Mutating a nanobody against a Tox-ART-HYD1 domain-containing protein

The surface this nanobody covers is a patchwork of loops, short helical stretches and strands, where aromatic and aliphatic side chains lie among charged ones. It belongs to a Tox-ART-HYD1 domain-containing protein from Streptosporangiales.

The target sequence, possibly a single domain of that protein: MPARLWHYTDEQGQRSILESRCLLPSLKDGNPKDARYGDGQYLSDVHPGTMSAAQLARCFVRVPWLSSRFTHYIEVDVTGLELVLCRRHVILVPGREPLALEGRIVCWGVNEWLGT

The starting nanobody: QVQLVESGGGSVQAGGSLRLSCAASGYTDILEYMGWFRQAPGKEREGVAALNLGSGSTYYADSVKGRFTVSLDNAKNTVYLQMNSLKPEDTALYYCAATEKPRPGGSPMPPNIYWGQGTQVTVSA

The two are predicted to dock like this:
Amino acid sequence: MPARLWHYTDEQGQRSILESRCLLPSLKDGNPKDARYGDGQYLSDVHPGTMSAAQLARCFVRVPWLSSRFTHYIEVDVTGLELVLCRRHVILVPGREPLALEGRIVCWGVNEWLGT
Amino acid sequence: QVQLVESGGGSVQAGGSLRLSCAASGYTDILEYMGWFRQAPGKEREGVAALNLGSGSTYYADSVKGRFTVSLDNAKNTVYLQMNSLKPEDTALYYCAATEKPRPGGSPMPPNIYWGQGTQVTVSA
């Protein structure tokens, strides 16, 4: 079981999460074709700097023009959380409540892809 | 709520043109992108073209660059896909899609996306 996972977001999202110290869930109720793996917080095992924002958009949401949503990250200690592997690189913390991040934020930054 | 209504699909011979339309209604102020996906039988749905409603920036899949053009009629909240030089491999069910602006503090996965019903495009050799 991994101890660390990454939440990918944009600059505004990163700022808001760091300020509130919580991560809001994605909820199925808004659109029946969205949240296909269930309600909760979606995280990844992709290490920052190993995929570009465009690659992350293709990998995470299969919508290639949403690359601007995956420019920043927060590394989260997920010890003790229930994790559901939805598909390759997409992990769900199931639930309908905000996830408290006090004591779980390890580091954060810009996803600078240095591809070769 | 946002509703998307597509039109303009049909059959055409290779080399021909079609123009798809997608009209958005409802709370359209929350939308960031409107665009087009397509899905051929037995294949995964793929993104084709999209337009940022604020900036006008566009995206095109490599397979359609130079042949397809996405455009916006802002007064009608309608996005068009002009498809020129059509090939049999462009045959698919085409879906209009609209994505919401990201919510601060929330996950961008999965995105909030509104989908149209789909319109068939068939390109014969």

Residues are numbered sequentially along each chain, not by an antibody scheme. Every structure and binding outcome here is predicted, and none is measured.

In the starting model, the nanobody's Tyr33, Phe37, Ala50 and Tyr59 gather around target Trp65, while its Glu32 forms a salt bridge with target Arg69. From CDR3, Met109 lies against target Tyr42, Leu43, Phe60 and Phe70. Each candidate adds one mutation to the reference, meaning the best design so far, and is compared with it.

1. Pro102Gly removes a CDR3 proline that only grazes target Asp10 and Arg69. Computed binding goes down, and the starting design remains the reference. The candidate cannot be placed on the target with confidence, so there are no new contacts to read. Glycine may leave the loop too flexible to hold its binding shape.

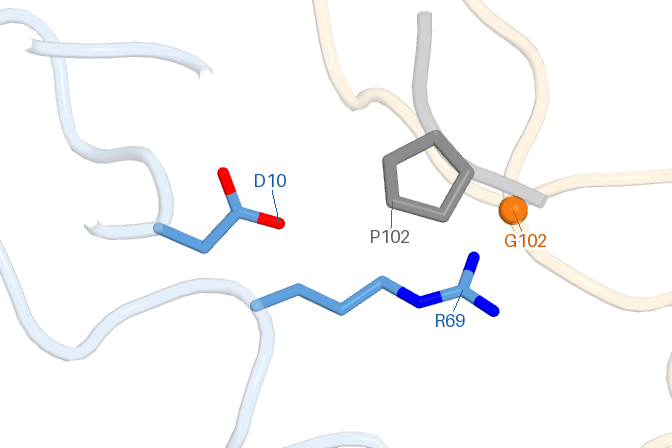
Pro102Gly beside target Asp10 and Arg69, with the old side chain in gray, the new one in orange and target residues in blue. In every panel, a dashed line is a polar contact in that particular model; the discussion ignores those that don't recur across predictions.

2. Gly106Val adds a side chain where CDR3 just brushes target Leu24. The modelled interface improves, and this candidate becomes the reference. The valine rests on Leu24 and Ser26 in a target loop, and the nanobody's Pro102, Ser107 and Pro110 gain contacts with target Arg69, Tyr42 and Tyr37, respectively. A small branched hydrophobe probably fills vacant space while steadying the rest of CDR3.

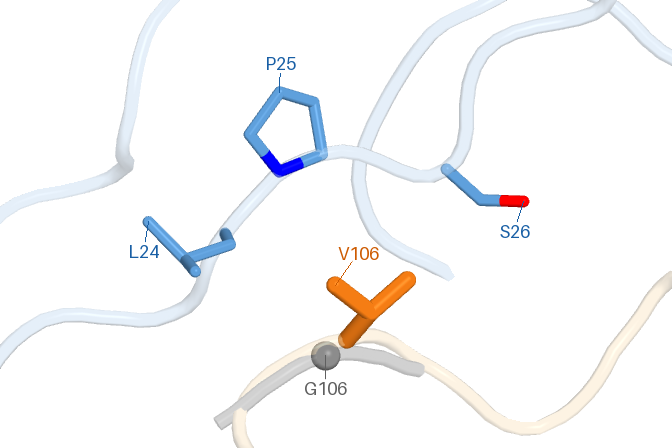
Gly106Val with target Leu24, Pro25 and Ser26.

3. Gly105Leu alters the neighbouring CDR3 glycine, whose backbone hydrogen-bonds to that of target Leu24. Computed binding drops sharply, so the glycine stays. No reliable pose emerges. Leucine may fit poorly around that backbone pairing, but there are no contacts to confirm it.

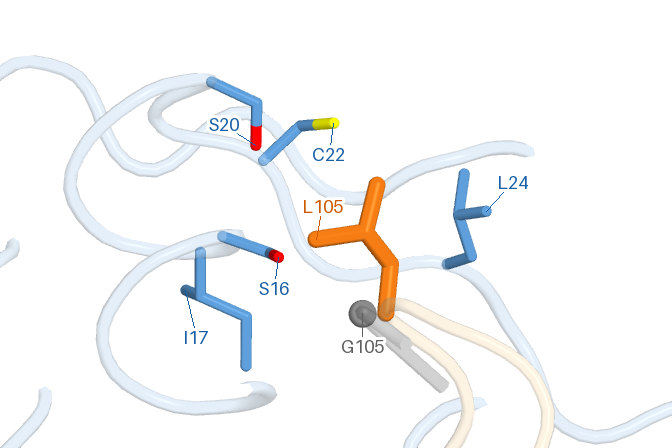
Gly105Leu among target Ser16, Ile17, Ser20, Cys22 and Leu24.

4. Thr99Ile replaces a threonine near the start of CDR3 that is in marginal contact with target Trp65, Leu66 and Arg69. Computed binding goes up, and the mutation joins Val106 in the reference. Isoleucine sits against Trp65 and Leu66. It keeps threonine's branching but trades the hydroxyl for a longer hydrocarbon arm, which likely suits this greasy target loop.

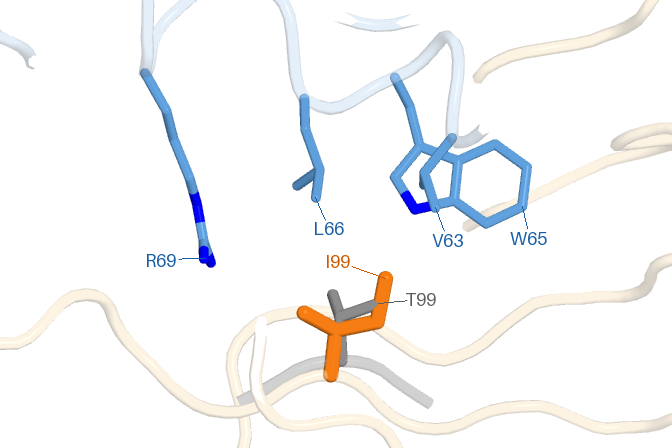
Thr99Ile facing target Val63, Trp65, Leu66 and Arg69.

5. Met109Leu changes the CDR3 residue that, in the current reference, nestles among target Tyr42, Leu43, Phe60 and Val90. The modelled interface deteriorates, and methionine is retained. Leucine keeps Tyr42 and Phe60 and picks up target Val61, but loses Leu43 and Val90. Methionine's longer, more pliable chain seems to reach further into this hydrophobic cluster.

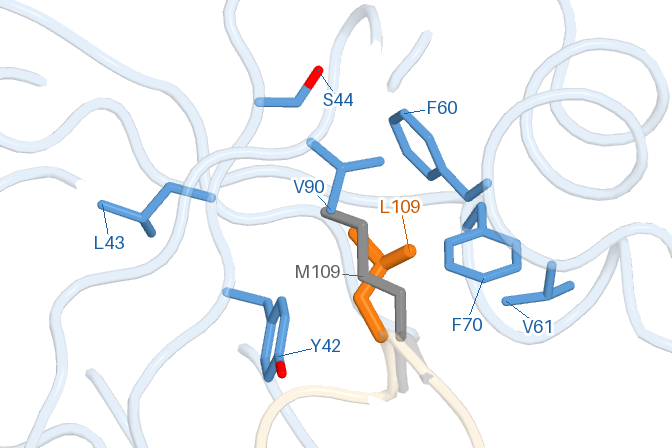
Met109Leu with target Tyr42, Leu43, Ser44, Phe60, Val61, Phe70 and Val90.

6. Ser107Asn enlarges a CDR3 serine that leans on target Tyr42. The result is a large fall in computed binding, and the reference stands. Asparagine touches target His7 and Tyr42 and hydrogen-bonds to the Tyr42 backbone. However, the nanobody's Pro104, Val106 and Pro108 lose their respective contacts with target Gln12, Ser26 and Tyr8. Framework Trp115 now meets target Lys33, but framework Arg45 also comes near that like charge. Accommodating the amide apparently shifts the nanobody, costing more than the new bond returns.

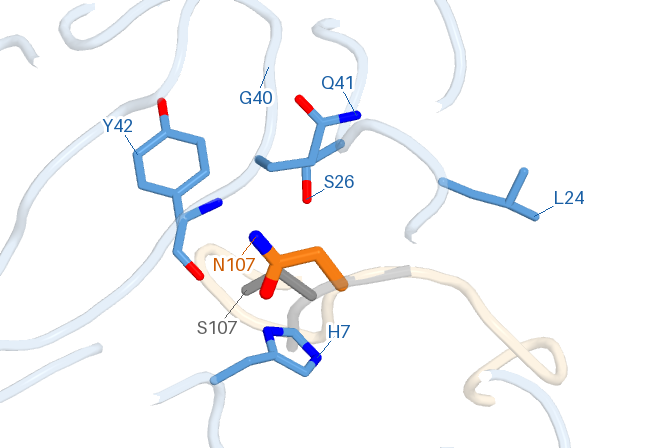
Ser107Asn amid target His7, Leu24, Ser26, Gly40, Gln41 and Tyr42.

7. Ile113Val trims a residue late in CDR3 that lightly touches target Asn31 and Val63. The modelled interface deteriorates badly, and the mutation is dropped. Valine still skims Asn31 but no longer reaches Val63. So small a change in contacts does not explain so large an effect.

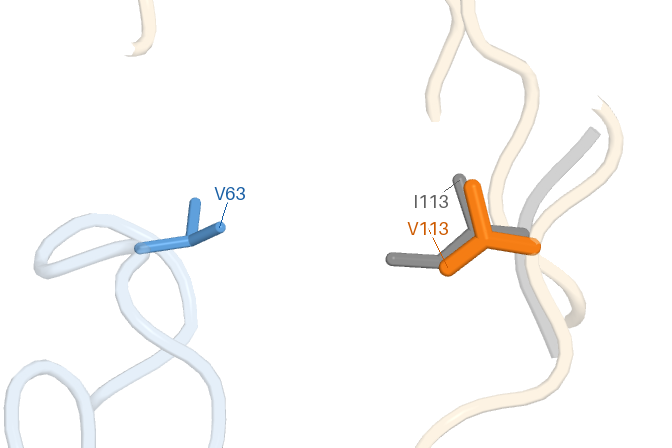
Ile113Val near target Val63.

8. Gly105Pro returns to the CDR3 glycine that pairs with the backbone of target Leu24. Computed binding goes down steeply, leaving the reference as it is. The prediction offers no trustworthy placement. Proline lacks an amide hydrogen and restricts backbone angles, either of which could upset the pairing.

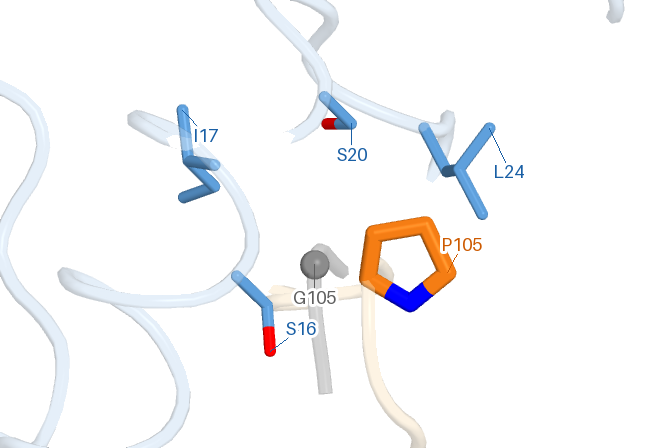
Gly105Pro with target Ser16, Ile17, Ser20 and Leu24.

9. Ile113Arg puts a long, charged side chain at the CDR3 position that grazes target Asn31 and Val63. The modelled interface deteriorates, so isoleucine stays. Arginine hydrogen-bonds through its backbone to Asn31 and also bonds to the backbone of target Val61, while the nanobody's Ile99 comes away from target Trp65. The polar gains may not repay that lost hydrophobic contact.

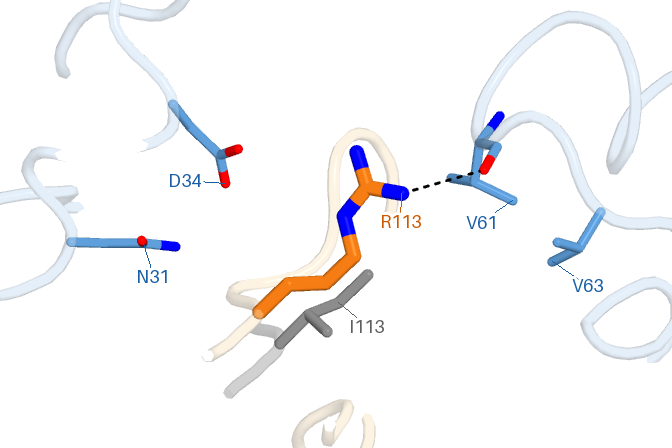
Ile113Arg beside target Asn31, Asp34, Val61 and Val63.

10. Pro102Glu introduces an acid where the CDR3 proline now rests against target Arg69. Computed binding is essentially unchanged, and the mutation is not kept. Glutamate still lies against Arg69, and the nanobody's Met109 gains a backbone hydrogen bond to target Ser26 and a contact with target Val61. The carboxylate also sits close to target Asp10, and that repulsion may cancel the gains.

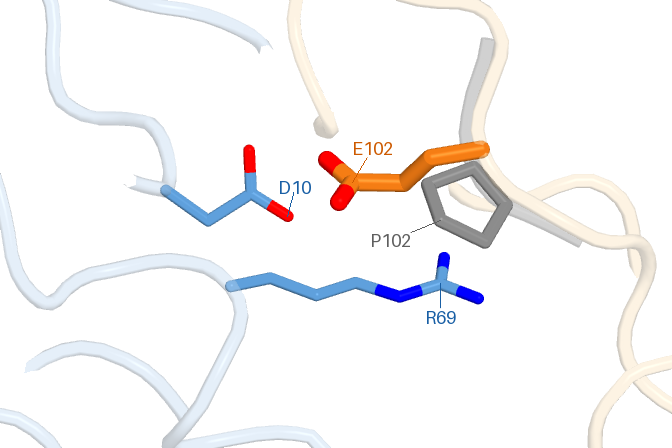
Pro102Glu with target Asp10 and Arg69.

11. Lys101Phe swaps in an aromatic ring for a CDR3 lysine that scarcely reaches target Arg69. Computed binding falls far below that of the reference, which keeps its lysine. The candidate has no dependable pose, and the lysine's faint contact does not account for the loss. Its role may lie in the shape of the loop.

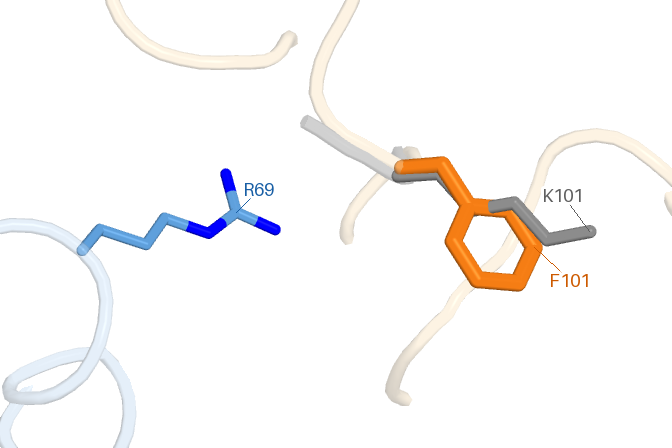
Lys101Phe, laid onto the reference's pose, near target Arg69.

12. Gly105Tyr places a large ring on the CDR3 residue whose backbone bonds to target Leu24. The modelled interface holds about level, and glycine remains in the reference. Tyrosine preserves the backbone bond and lies against target Ser16, Ser20 and Leu24, while the nanobody's Met109 again gains its links to target Ser26 and Val61. Bulk alone therefore cannot explain the leucine and proline results. What matters may be whether a residue allows the backbone pairing.

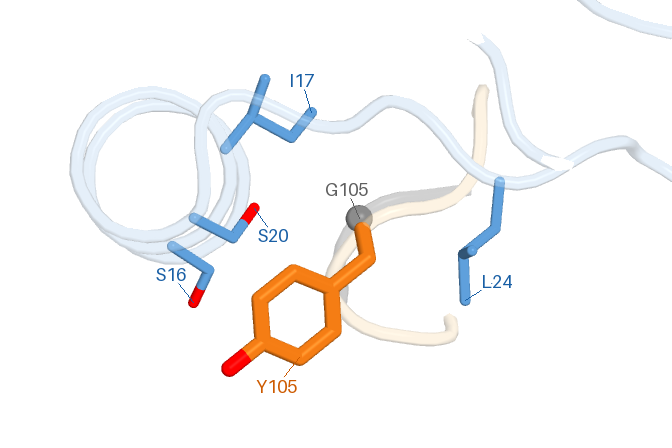
Gly105Tyr alongside target Ser16, Ile17, Ser20 and Leu24.

13. Pro102Ala reduces the CDR3 proline lying on target Arg69 to a methyl side chain. Computed binding rises, and this candidate becomes the reference, with Ile99 and Val106 carried along. Alanine keeps the Arg69 contact. The nanobody's Tyr33 gains a hydrogen bond to target Ser68, and its Met109 gains the backbone bond to target Ser26 and the contact with target Val61. Alanine plausibly lets the loop settle without glycine's floppiness or glutamate's charge beside target Asp10.

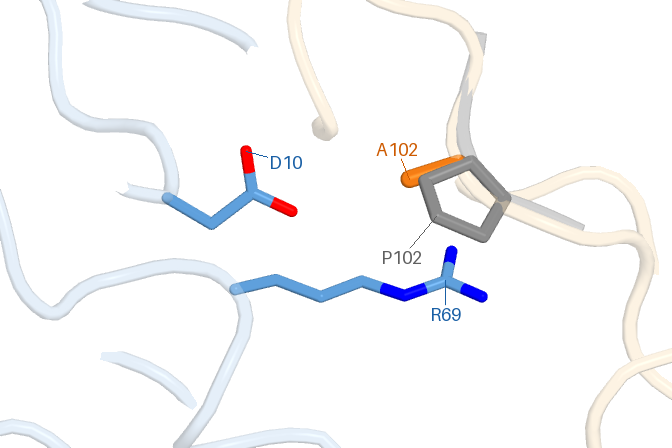
Pro102Ala next to target Asp10 and Arg69.

14. Met109Leu is now made in the new reference, where this CDR3 methionine contacts target Tyr42, Phe60, Val61, Phe70 and Val90 and bonds through its backbone to target Ser26. Once more the modelled interface deteriorates, and methionine stays. Leucine holds the hydrogen bond along with Tyr42, Phe60 and Val61, but gives up Phe70 and Val90, and the nanobody's Pro108 leaves target Tyr8. Losing Val90 in both backgrounds supports the idea that reach matters here.

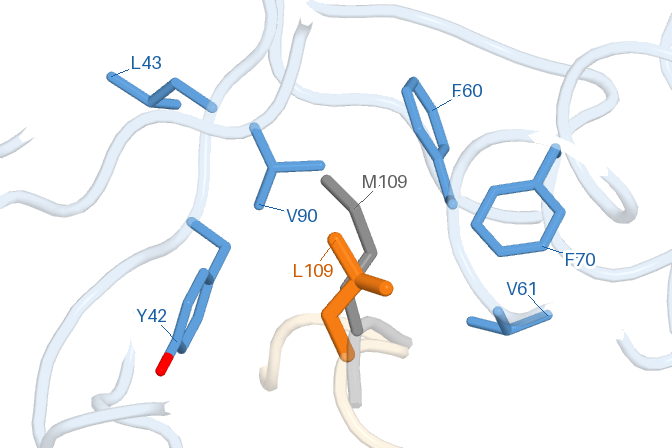
Met109Leu among target Tyr42, Leu43, Phe60, Val61, Phe70 and Val90.

15. Ala50Ser adds a hydroxyl to a CDR2 alanine that abuts target Trp65. Computed binding hardly moves, and the reference keeps alanine. Serine touches Trp65 too, suggesting that either small residue fits. The nanobody's Tyr33 loses its bond to target Ser68, and its Met109 loses target Ser26 and Val61, so those contacts alone are probably not decisive.

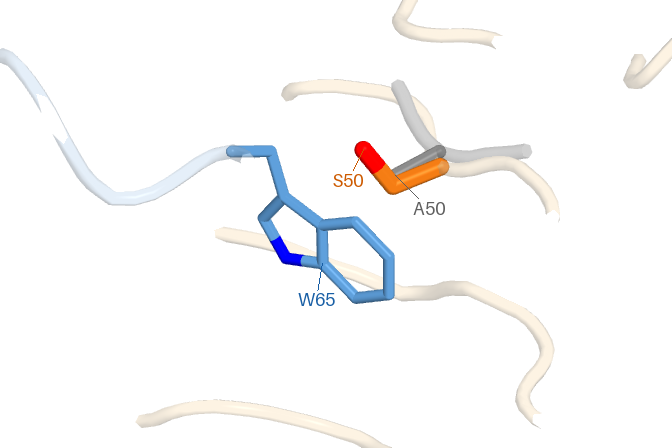
Ala50Ser against target Trp65.

The best design overall is candidate 13, which carries Thr99Ile, Pro102Ala and Gly106Val. Its computed binding is far above that of the starting nanobody, and its interface is predicted with confidence.

Its sequence: QVQLVESGGGSVQAGGSLRLSCAASGYTDILEYMGWFRQAPGKEREGVAALNLGSGSTYYADSVKGRFTVSLDNAKNTVYLQMNSLKPEDTALYYCAAIEKARPGVSPMPPNIYWGQGTQVTVSA

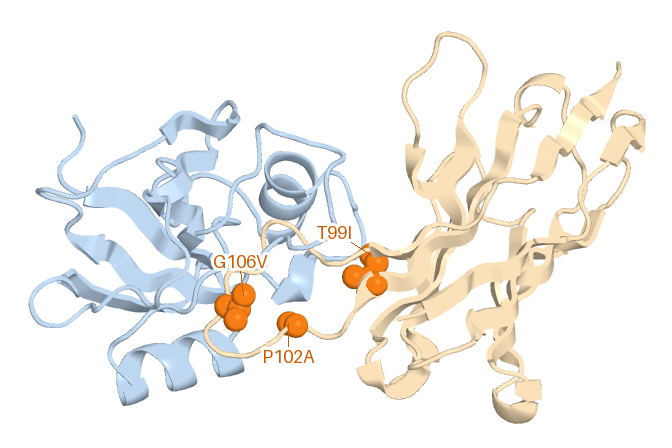
The whole final complex, with the target in pale blue, the nanobody in pale orange and the side chains from Thr99Ile, Pro102Ala and Gly106Val as orange spheres.

The predictions favor a binder that covers two hydrophobic areas of this target. One is the loop around target Trp65 and Leu66, met by the nanobody's aromatic Tyr33, Phe37 and Tyr59, a small residue at 50, a branched hydrophobe at 99, and Pro111. The other is the cluster of target Tyr42, Phe60, Val61, Phe70 and Val90, which suits a long, flexible methionine at nanobody position 109. Nearby, target Leu24 and Ser26 are best served by valine at 106 and an intact backbone pairing at 105, which both glycine and tyrosine allow. Target Arg69 is held by the nanobody's acidic Glu32, the backbone of Glu100, Pro108 and a small, neutral alanine at 102.

On the nanobody, the models argue against glycine at 102, leucine or proline at 105, and leucine at 109. They also favor leaving Ser107 small, since asparagine gains local contacts while others are lost. Lys101 and Ile113 are best kept as well: although they hardly touch the target, every replacement tried lowers predicted binding.